# Fitting an antibody to a DUF4258 protein

How does a binder cover exposed aromatic and proline rings while also satisfying the acidic and basic groups beside them? That is the chemical problem at this site on a DUF4258 domain-containing protein from Eubacteriales.

Target: MNELTLEQIISLATNTANIVMSAHANKQCLKREINAEDILETLLKGSIIEQYPTDFPFPSCLMLGFTSKHKPMHVCCAIGDNKLWIITAYYPTEEKWESDYKTRKAVKNNDLFIL

Starting antibody Fv: VH: QVQLQESGPGLVKPSQTLSLTCSFSGFSADDDMVRLGWIRQPSGKGLEWLAYINHEDQTYYNPSLKSRLTISKDTSKNQVSLKITSVTAADTAVYFCARREAAVDDYWGQGTLVTVSS VL: DIQMTQSTSSLSASVGDRVTITCRASQRISNDLAWYQQKPGKAVKLLIYYASRLQSGVPSRFSGSGSGTDYTLTISSLQQEDFATYFCQQSYNLPLTFGQGTKLEIK

Here is the predicted structure of the unmutated complex.
């Protein structure tokens, strides 16, 4: 079974030594002004909104959580080698997501194959 | 607008190396939610995925062809490439480039036909 | 490897018909299943992901259902532009595998 569970994520995230941030994820979080405390809150108290069981090198999922200021946040994380890998974190926008921040919005792309 | 377009040699002789290039636009190869890959379809047959590469240049290959495949990308040129070594007639197919997001290939190119023949 | 079987390779129908295309996985895949539409000379289009979620820009006449090993794509009222080949794909386990396709033809 390659799908992640909240139980797996919480179990690893309870000990922050198990949480690993890739160099790319670290760079993106600095650029986006995302702090580690809000990421941890999302891992511990958030919900899984999408599963990526065939992601590589490890299966991953997308989580929805909220910052201390109640701002929605997405965290993509993977589990492998007994570590919880933070692939990325970002603040979702209503440009791409419905107001629940769980459902992807329609993208107007009616000329996808004309170009 | 997301676009992908494949280019390739059209005709390759057996035992040679097949090289394919996909040029894309409307997204960044450094997008951490995006994977780029190759899928092929032999004439009148089903689809077979070949390889993916992610934003950190980590790769995953179909195990049945793994030793013959090399995927790479050039972020500055918005290109992803595939090489298949030691080709045979079994490698004759239409080759598609695809963007993978949310565990699905949500955008594909039109495909390019490669024929392996003496 | 997970085998994906589309038992019907070709299906004839008329504009306005309700059409159902089926796909069976060789093991349970936890709804990690997508449906694609292929027309000759054109890029393949994603229709449905996670078994039942409609991709943006896809008409609402398309729907997906199923669970476990058995999945279906339904077109509620067939349109002229829907004559194409349809593939399912599982994304539960690597390697990724596709059904062999169902060609929908005009009757």
């Amino acid at each position: 079974m390659n799908e992640l569970t909240l139980e797996q994520i919480i179990s690893l995230a309870t000990n922050t030594a198990n949480i690993v941030m890739s160099a790319h994820a670290n760079k993106q979080c600095l650029k986006r002004e995302i702090n580690a405390e809000d990421i941890l809150e999302t891992l511990l108290k958030g919900s899984i909104i999408e599963q990526y069981p065939t992601d590589f090198p490890f299966p991953s999922c997308l989580m929805l959580g909220f910052t201390s200021k109640h701002k929605p946040m997405h965290v993509c994380c993977a589990i492998g080698d007994n570590k919880l890998w933070i692939i990325t974190a970002y603040y979702p926008t209503e440009e791409k997501w419905e107001s629940d921040y769980k459902t992807r919005k329609a993208v107007k792309n009616n000329d996808l194959f004309i170009l | 607008q997301v676009q992908l377009q494949e280019s390739g040699p059209g005709l390759v002789k057996p035992s040679q190396t097949l090289s394919l290039t996909c040029s894309f636009s409307g997204f960044s190869a450094d997008d951490d939610m995006v994977r780029l890959g190759w899928i092929r379809q032999p004439s009148g047959k089903g689809l077979e995925w070949l390889a993916y590469i992610n934003h950190e240049d980590q790769t995953y290959y179909n195990p049945s062809l793994k030793s013959r495949l090399t995927i790479s990308k050039d972020t500055s040129k918005n290109q992803v490439s595939l090489k298949i070594t030691s080709v045979t007639a079994a490698d004759t197919a239409v080759y598609f480039c695809a963007r993978r997001e949310a565990a699905v290939d949500d955008y594909w190119g039109q495909g390019t036909l490669v024929t392996v023949s003496s | 490897d997970i085998q994906m079987t589309q038992s019907t390779s070709s299906l004839s129908a008329s504009v306005g018909d309700r059409v159902t295309i089926t796909c069976r996985a060789s093991q349970r895949i936890s709804n990690d299943l997508a449906w694609y539409q292929q027309k000759p000379g054109k890029a393949v289009k994603l229709l449905i992901y996670y078994a039942s979620r409609l991709q943006s820009g896809v008409p609402s006449r398309f729907s997906g259902s199923g669970s476990g090993t058995d999945y279906t794509l339904t077109i509620s009222s067939l349109q002229q532009e829907d004559f194409a080949t349809y593939f399912c794909q599982q994304s539960y386990n690597l390697p990724l595998t596709f059904g062999q396709g169902t060609k929908l033809e005009i009757k």

Structures and outcomes here are model predictions, so experiments might show different effects on binding. Residues marked heavy or light belong to the antibody, and numbering is sequential along each chain. Each step edits the current lead and is compared with it.

## Light CDR3 and heavy CDRs 1 and 2

Problem 1. What do light Y49F and light N93D do to the starting design?

Solution. The variant scores about level with it, and neither edit stays. Aspartate preserves asparagine's hydrogen bond to target N2, while light F49, in the framework, settles closer to target R104.

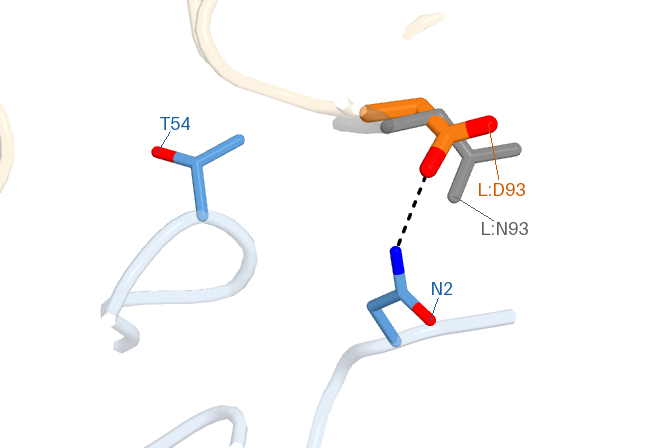
Light N93D beside target N2 and T54, with the old side chain gray, the new one orange and target residues blue. The close-ups each come from a single predicted structure, whose polar contacts are dashed; the text counts only contacts that most of the models share.

Problem 2. What about heavy D32R with heavy E56D?

Solution. The pair scores far below the current lead. Heavy D32 normally hydrogen-bonds to target H24 and T88, and heavy E56 to target S22, but the variant cannot be placed reliably. Repulsion from target R32 is plausible, as is a shortened reach toward target S22.

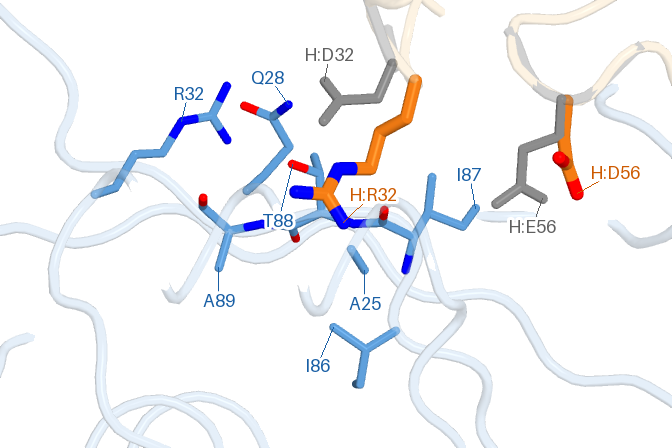
Heavy D32R and E56D overlaid on the earlier pose, near target Q28, R32 and T88.

Problem 3. How does heavy D32E fare?

Solution. It is superior by the score and becomes the current lead. Glutamate gives up the hydrogen bond to target H24 but still rests against it, keeps the bond to target T88, touches target Q28 and forms a salt bridge with target R32. The extra methylene probably brings the acid within reach of that positive charge.

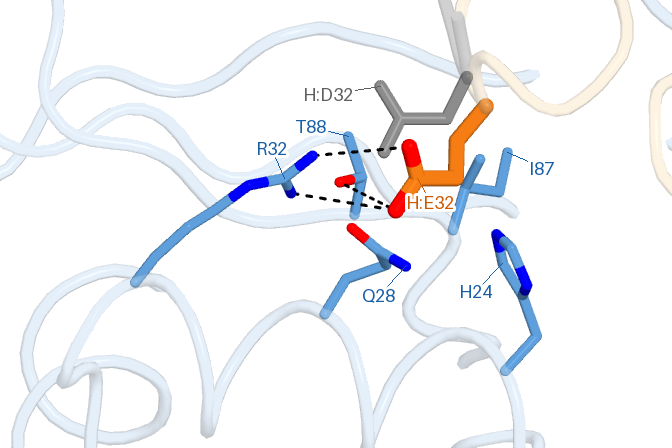
Heavy D32E among target H24, Q28, R32 and T88.

Problem 4. What follows from heavy Q58K with light N93S?

Solution. By the score, this variant is greatly inferior. In the current lead, heavy Q58 lies against target P57 and light N93 hydrogen-bonds to target N2. The variant has no dependable predicted arrangement, so neither the added charge nor the shorter side chain can be singled out.

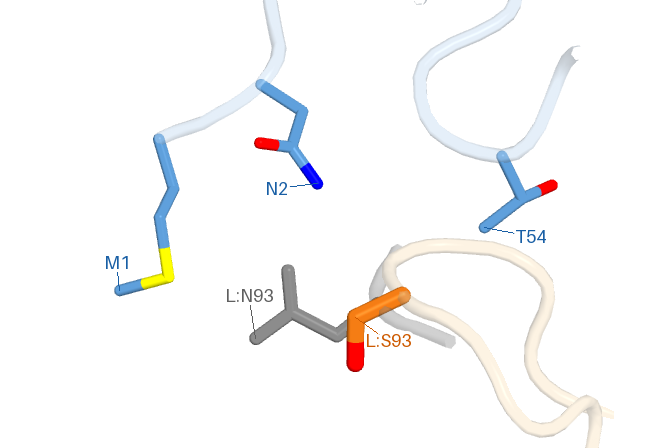
Light N93S overlaid on the earlier pose, near target M1, N2 and T54.

## Around target Y52 and F56

Problem 5. Where do heavy T59V and heavy A103G leave the design?

Solution. Together they score above the current lead, and both carry forward. Valine, like threonine, only grazes target F56, while glycine in heavy CDR3 gives up most of alanine's contact with target Y52. These contacts do not explain the gain.

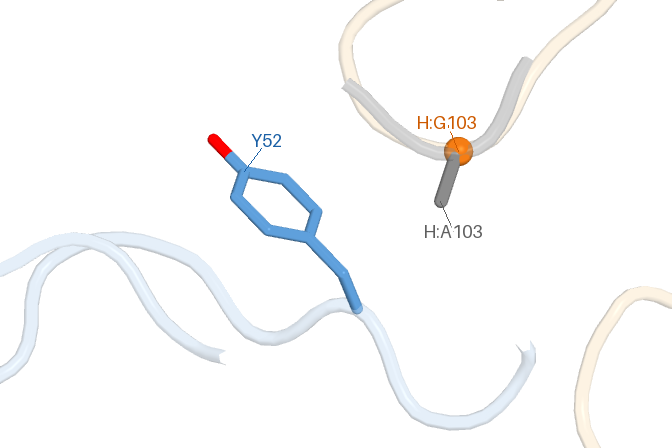
Heavy A103G beside target Y52.

Problem 6. What happens with heavy R35K and light L96S?

Solution. The score hardly moves, so the current lead stands. Lysine keeps arginine's salt bridge to target D55 and its contact with target F56. Serine loses leucine's packing against target T54, but heavy R100 gains a hydrogen bond there, perhaps compensating.

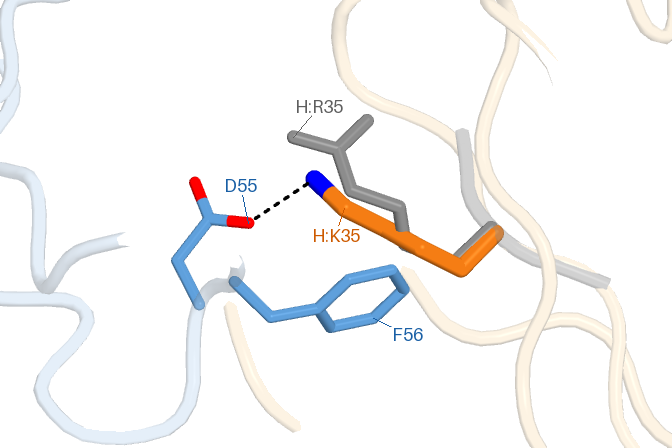
Heavy R35K with target D55 and F56.

Problem 7. How do heavy Y52F and light S91T compare?

Solution. They score below the current lead. The heavy-chain ring still meets target F56 without its hydroxyl, but light T91 lacks serine's backbone hydrogen bond to target T54. Threonine's branch may shift the loop, although either edit could be responsible.

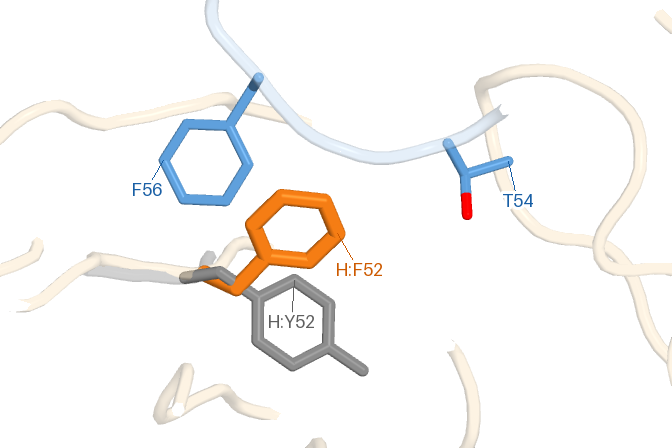
Heavy Y52F near target T54 and F56.

Problem 8. What comes of heavy R35S with light D32L?

Solution. The combination is inferior by the score. Leucine stays against target P53 and removes a negative charge near target E3. Serine still touches target F56, but the salt bridge to target D55 disappears. That loss may outweigh both the relieved repulsion and the contacts gained elsewhere.

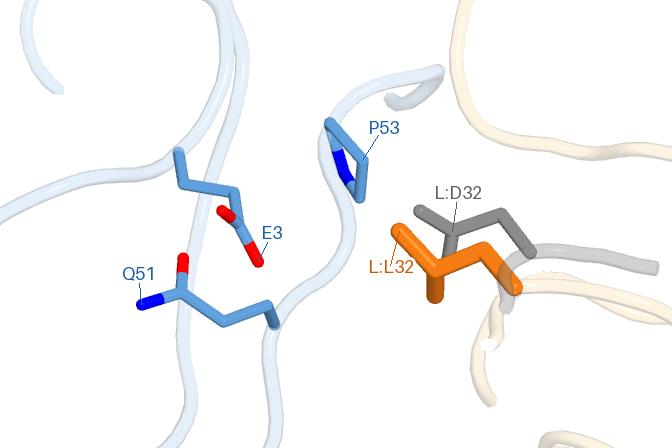
Light D32L near target E3, Q51 and P53.

Problem 9. What is the effect of heavy I53L with light L54F?

Solution. The result is roughly a tie, and neither is kept. Heavy position 53 only brushes target F56 with either side chain. Light F54 reaches target K108, where leucine has no lasting contact, yet the pair gains nothing evident.

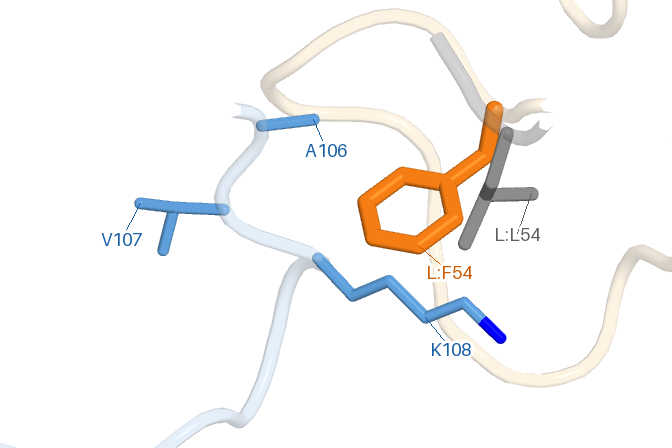
Light L54F beside target A106, V107 and K108.

Problem 10. What does heavy R35K do alone?

Solution. It scores far below the current lead. No trustworthy pose emerges, leaving its contacts with target D55 and F56 uncertain. The same edit is tolerated alongside light L96S in step 6, so lysine's effect seems to depend on context, in a way the contacts leave unexplained.

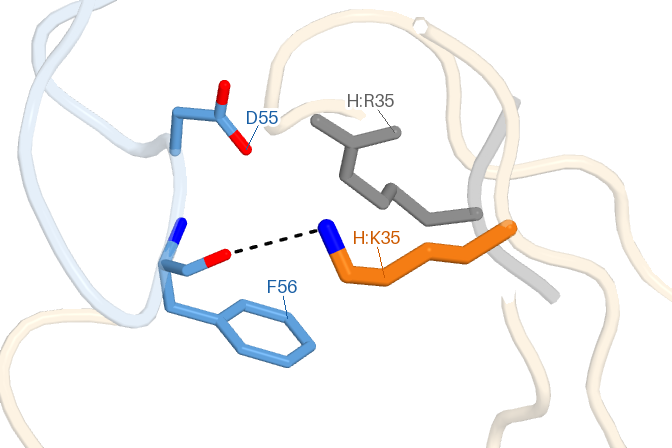
Heavy R35K beside target D55 and F56.

## The end of heavy CDR2, and light CDRs 1 and 3

Problem 11. How does the design respond to heavy V59I?

Solution. It scores much as before, and valine stays. Isoleucine adds a carbon but still only skims target F56, suggesting that this position offers little direct packing.

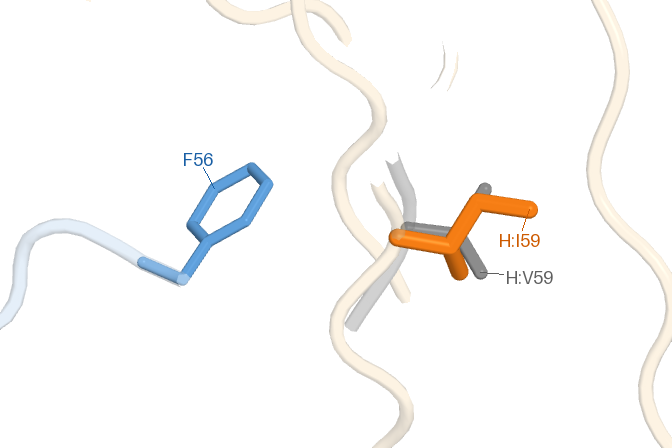
Heavy V59I near target F56.

Problem 12. And heavy Q58Y?

Solution. This edit is far inferior by the score. Tyrosine retains glutamine's contact with target P57 and also meets target F56, so the contacts do not account for the drop. More packing need not mean stronger predicted binding.

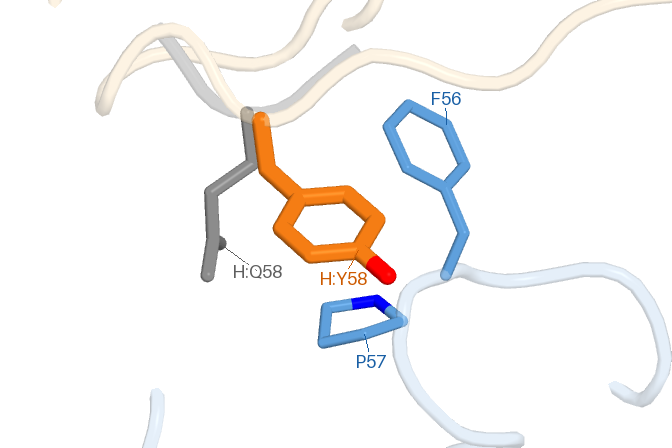
Heavy Q58Y with target F56 and P57.

Problem 13. What do heavy Y60A and light D32Q do together?

Solution. They score above the current lead, and both are kept. Alanine still touches target F56 despite losing the ring. Glutamine stays against target P53, removes the like charge near target E3 and hydrogen-bonds to the backbone of target Q51. An amide can donate a hydrogen bond where a carboxylate cannot, which plausibly helps, but the step isolates neither edit.

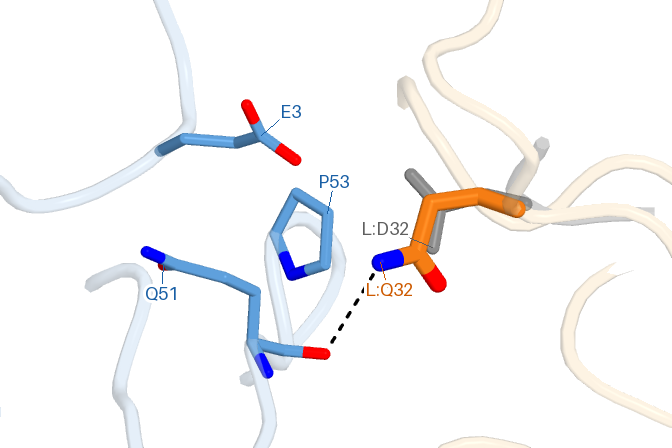
Light D32Q among target E3, Q51 and P53.

Problem 14. Where does heavy A60V land?

Solution. About even by the score, so alanine remains. Either side chain contacts target F56. Elsewhere, light R53 gains a salt bridge to target E50, while light S56 and light Y92 lose packing, changes that may offset each other.

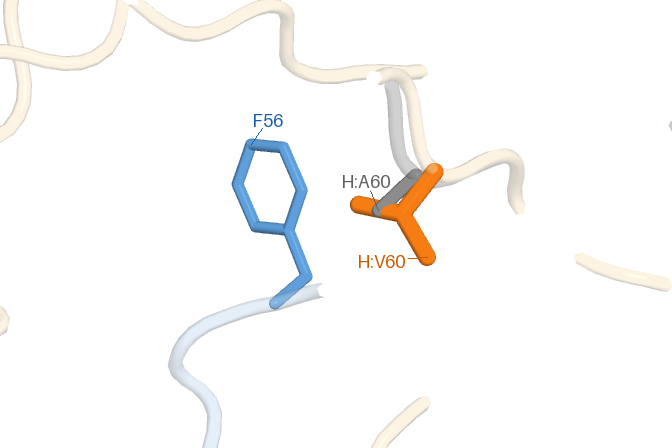
Heavy A60V beside target F56.

Problem 15. What does light Y92L bring?

Solution. The score is essentially unchanged, and tyrosine is retained. Leucine keeps the contact with target P53 but loses that with target E3, along with a backbone hydrogen bond to target N2. Covering the proline may be enough here.

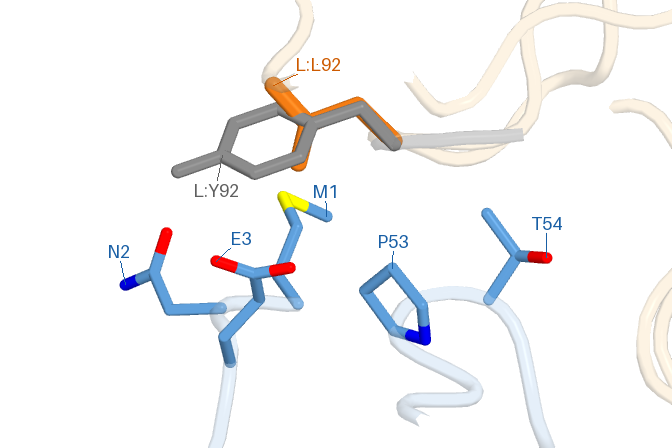
Light Y92L near target N2, E3 and P53.

## The whole interface

The best design comes from step 13 and carries heavy D32E, T59V, Y60A and A103G with light D32Q. It scores far above the start, and its interface is predicted with confidence.

Final design: VH: QVQLQESGPGLVKPSQTLSLTCSFSGFSADDEMVRLGWIRQPSGKGLEWLAYINHEDQVAYNPSLKSRLTISKDTSKNQVSLKITSVTAADTAVYFCARREAGVDDYWGQGTLVTVSS VL: DIQMTQSTSSLSASVGDRVTITCRASQRISNQLAWYQQKPGKAVKLLIYYASRLQSGVPSRFSGSGSGTDYTLTISSLQQEDFATYFCQQSYNLPLTFGQGTKLEIK

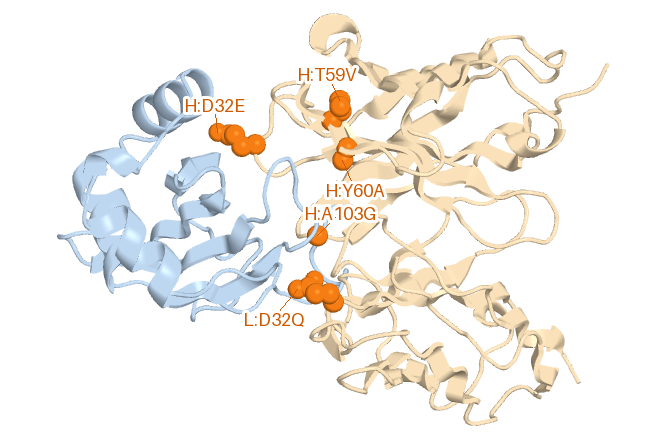
The final complex, with the target pale blue, the binder pale orange and side chains that differ from the start as orange spheres.

What, then, does this target want? The predictions favor glutamate at heavy 32, long enough to reach target R32, and arginine at heavy 35, facing target D55 and F56. From a paired step, they also favor a neutral amide at light 32, near target E3 and Q51.

Around these sit heavy M33 against target Y52, C76 and T88, heavy Y52 and N54 against target F56, and light CDR3 along target N2, P53 and T54. A small side chain suffices at heavy 60, and heavy V59 and G103 are favored as a pair.

The predictions argue against replacing heavy R35 or exchanging heavy Q58 for tyrosine. Less certainly, because the edits come in pairs, they disfavor a positive charge at heavy 32 or heavy 58, and the combination of heavy Y52F with light S91T.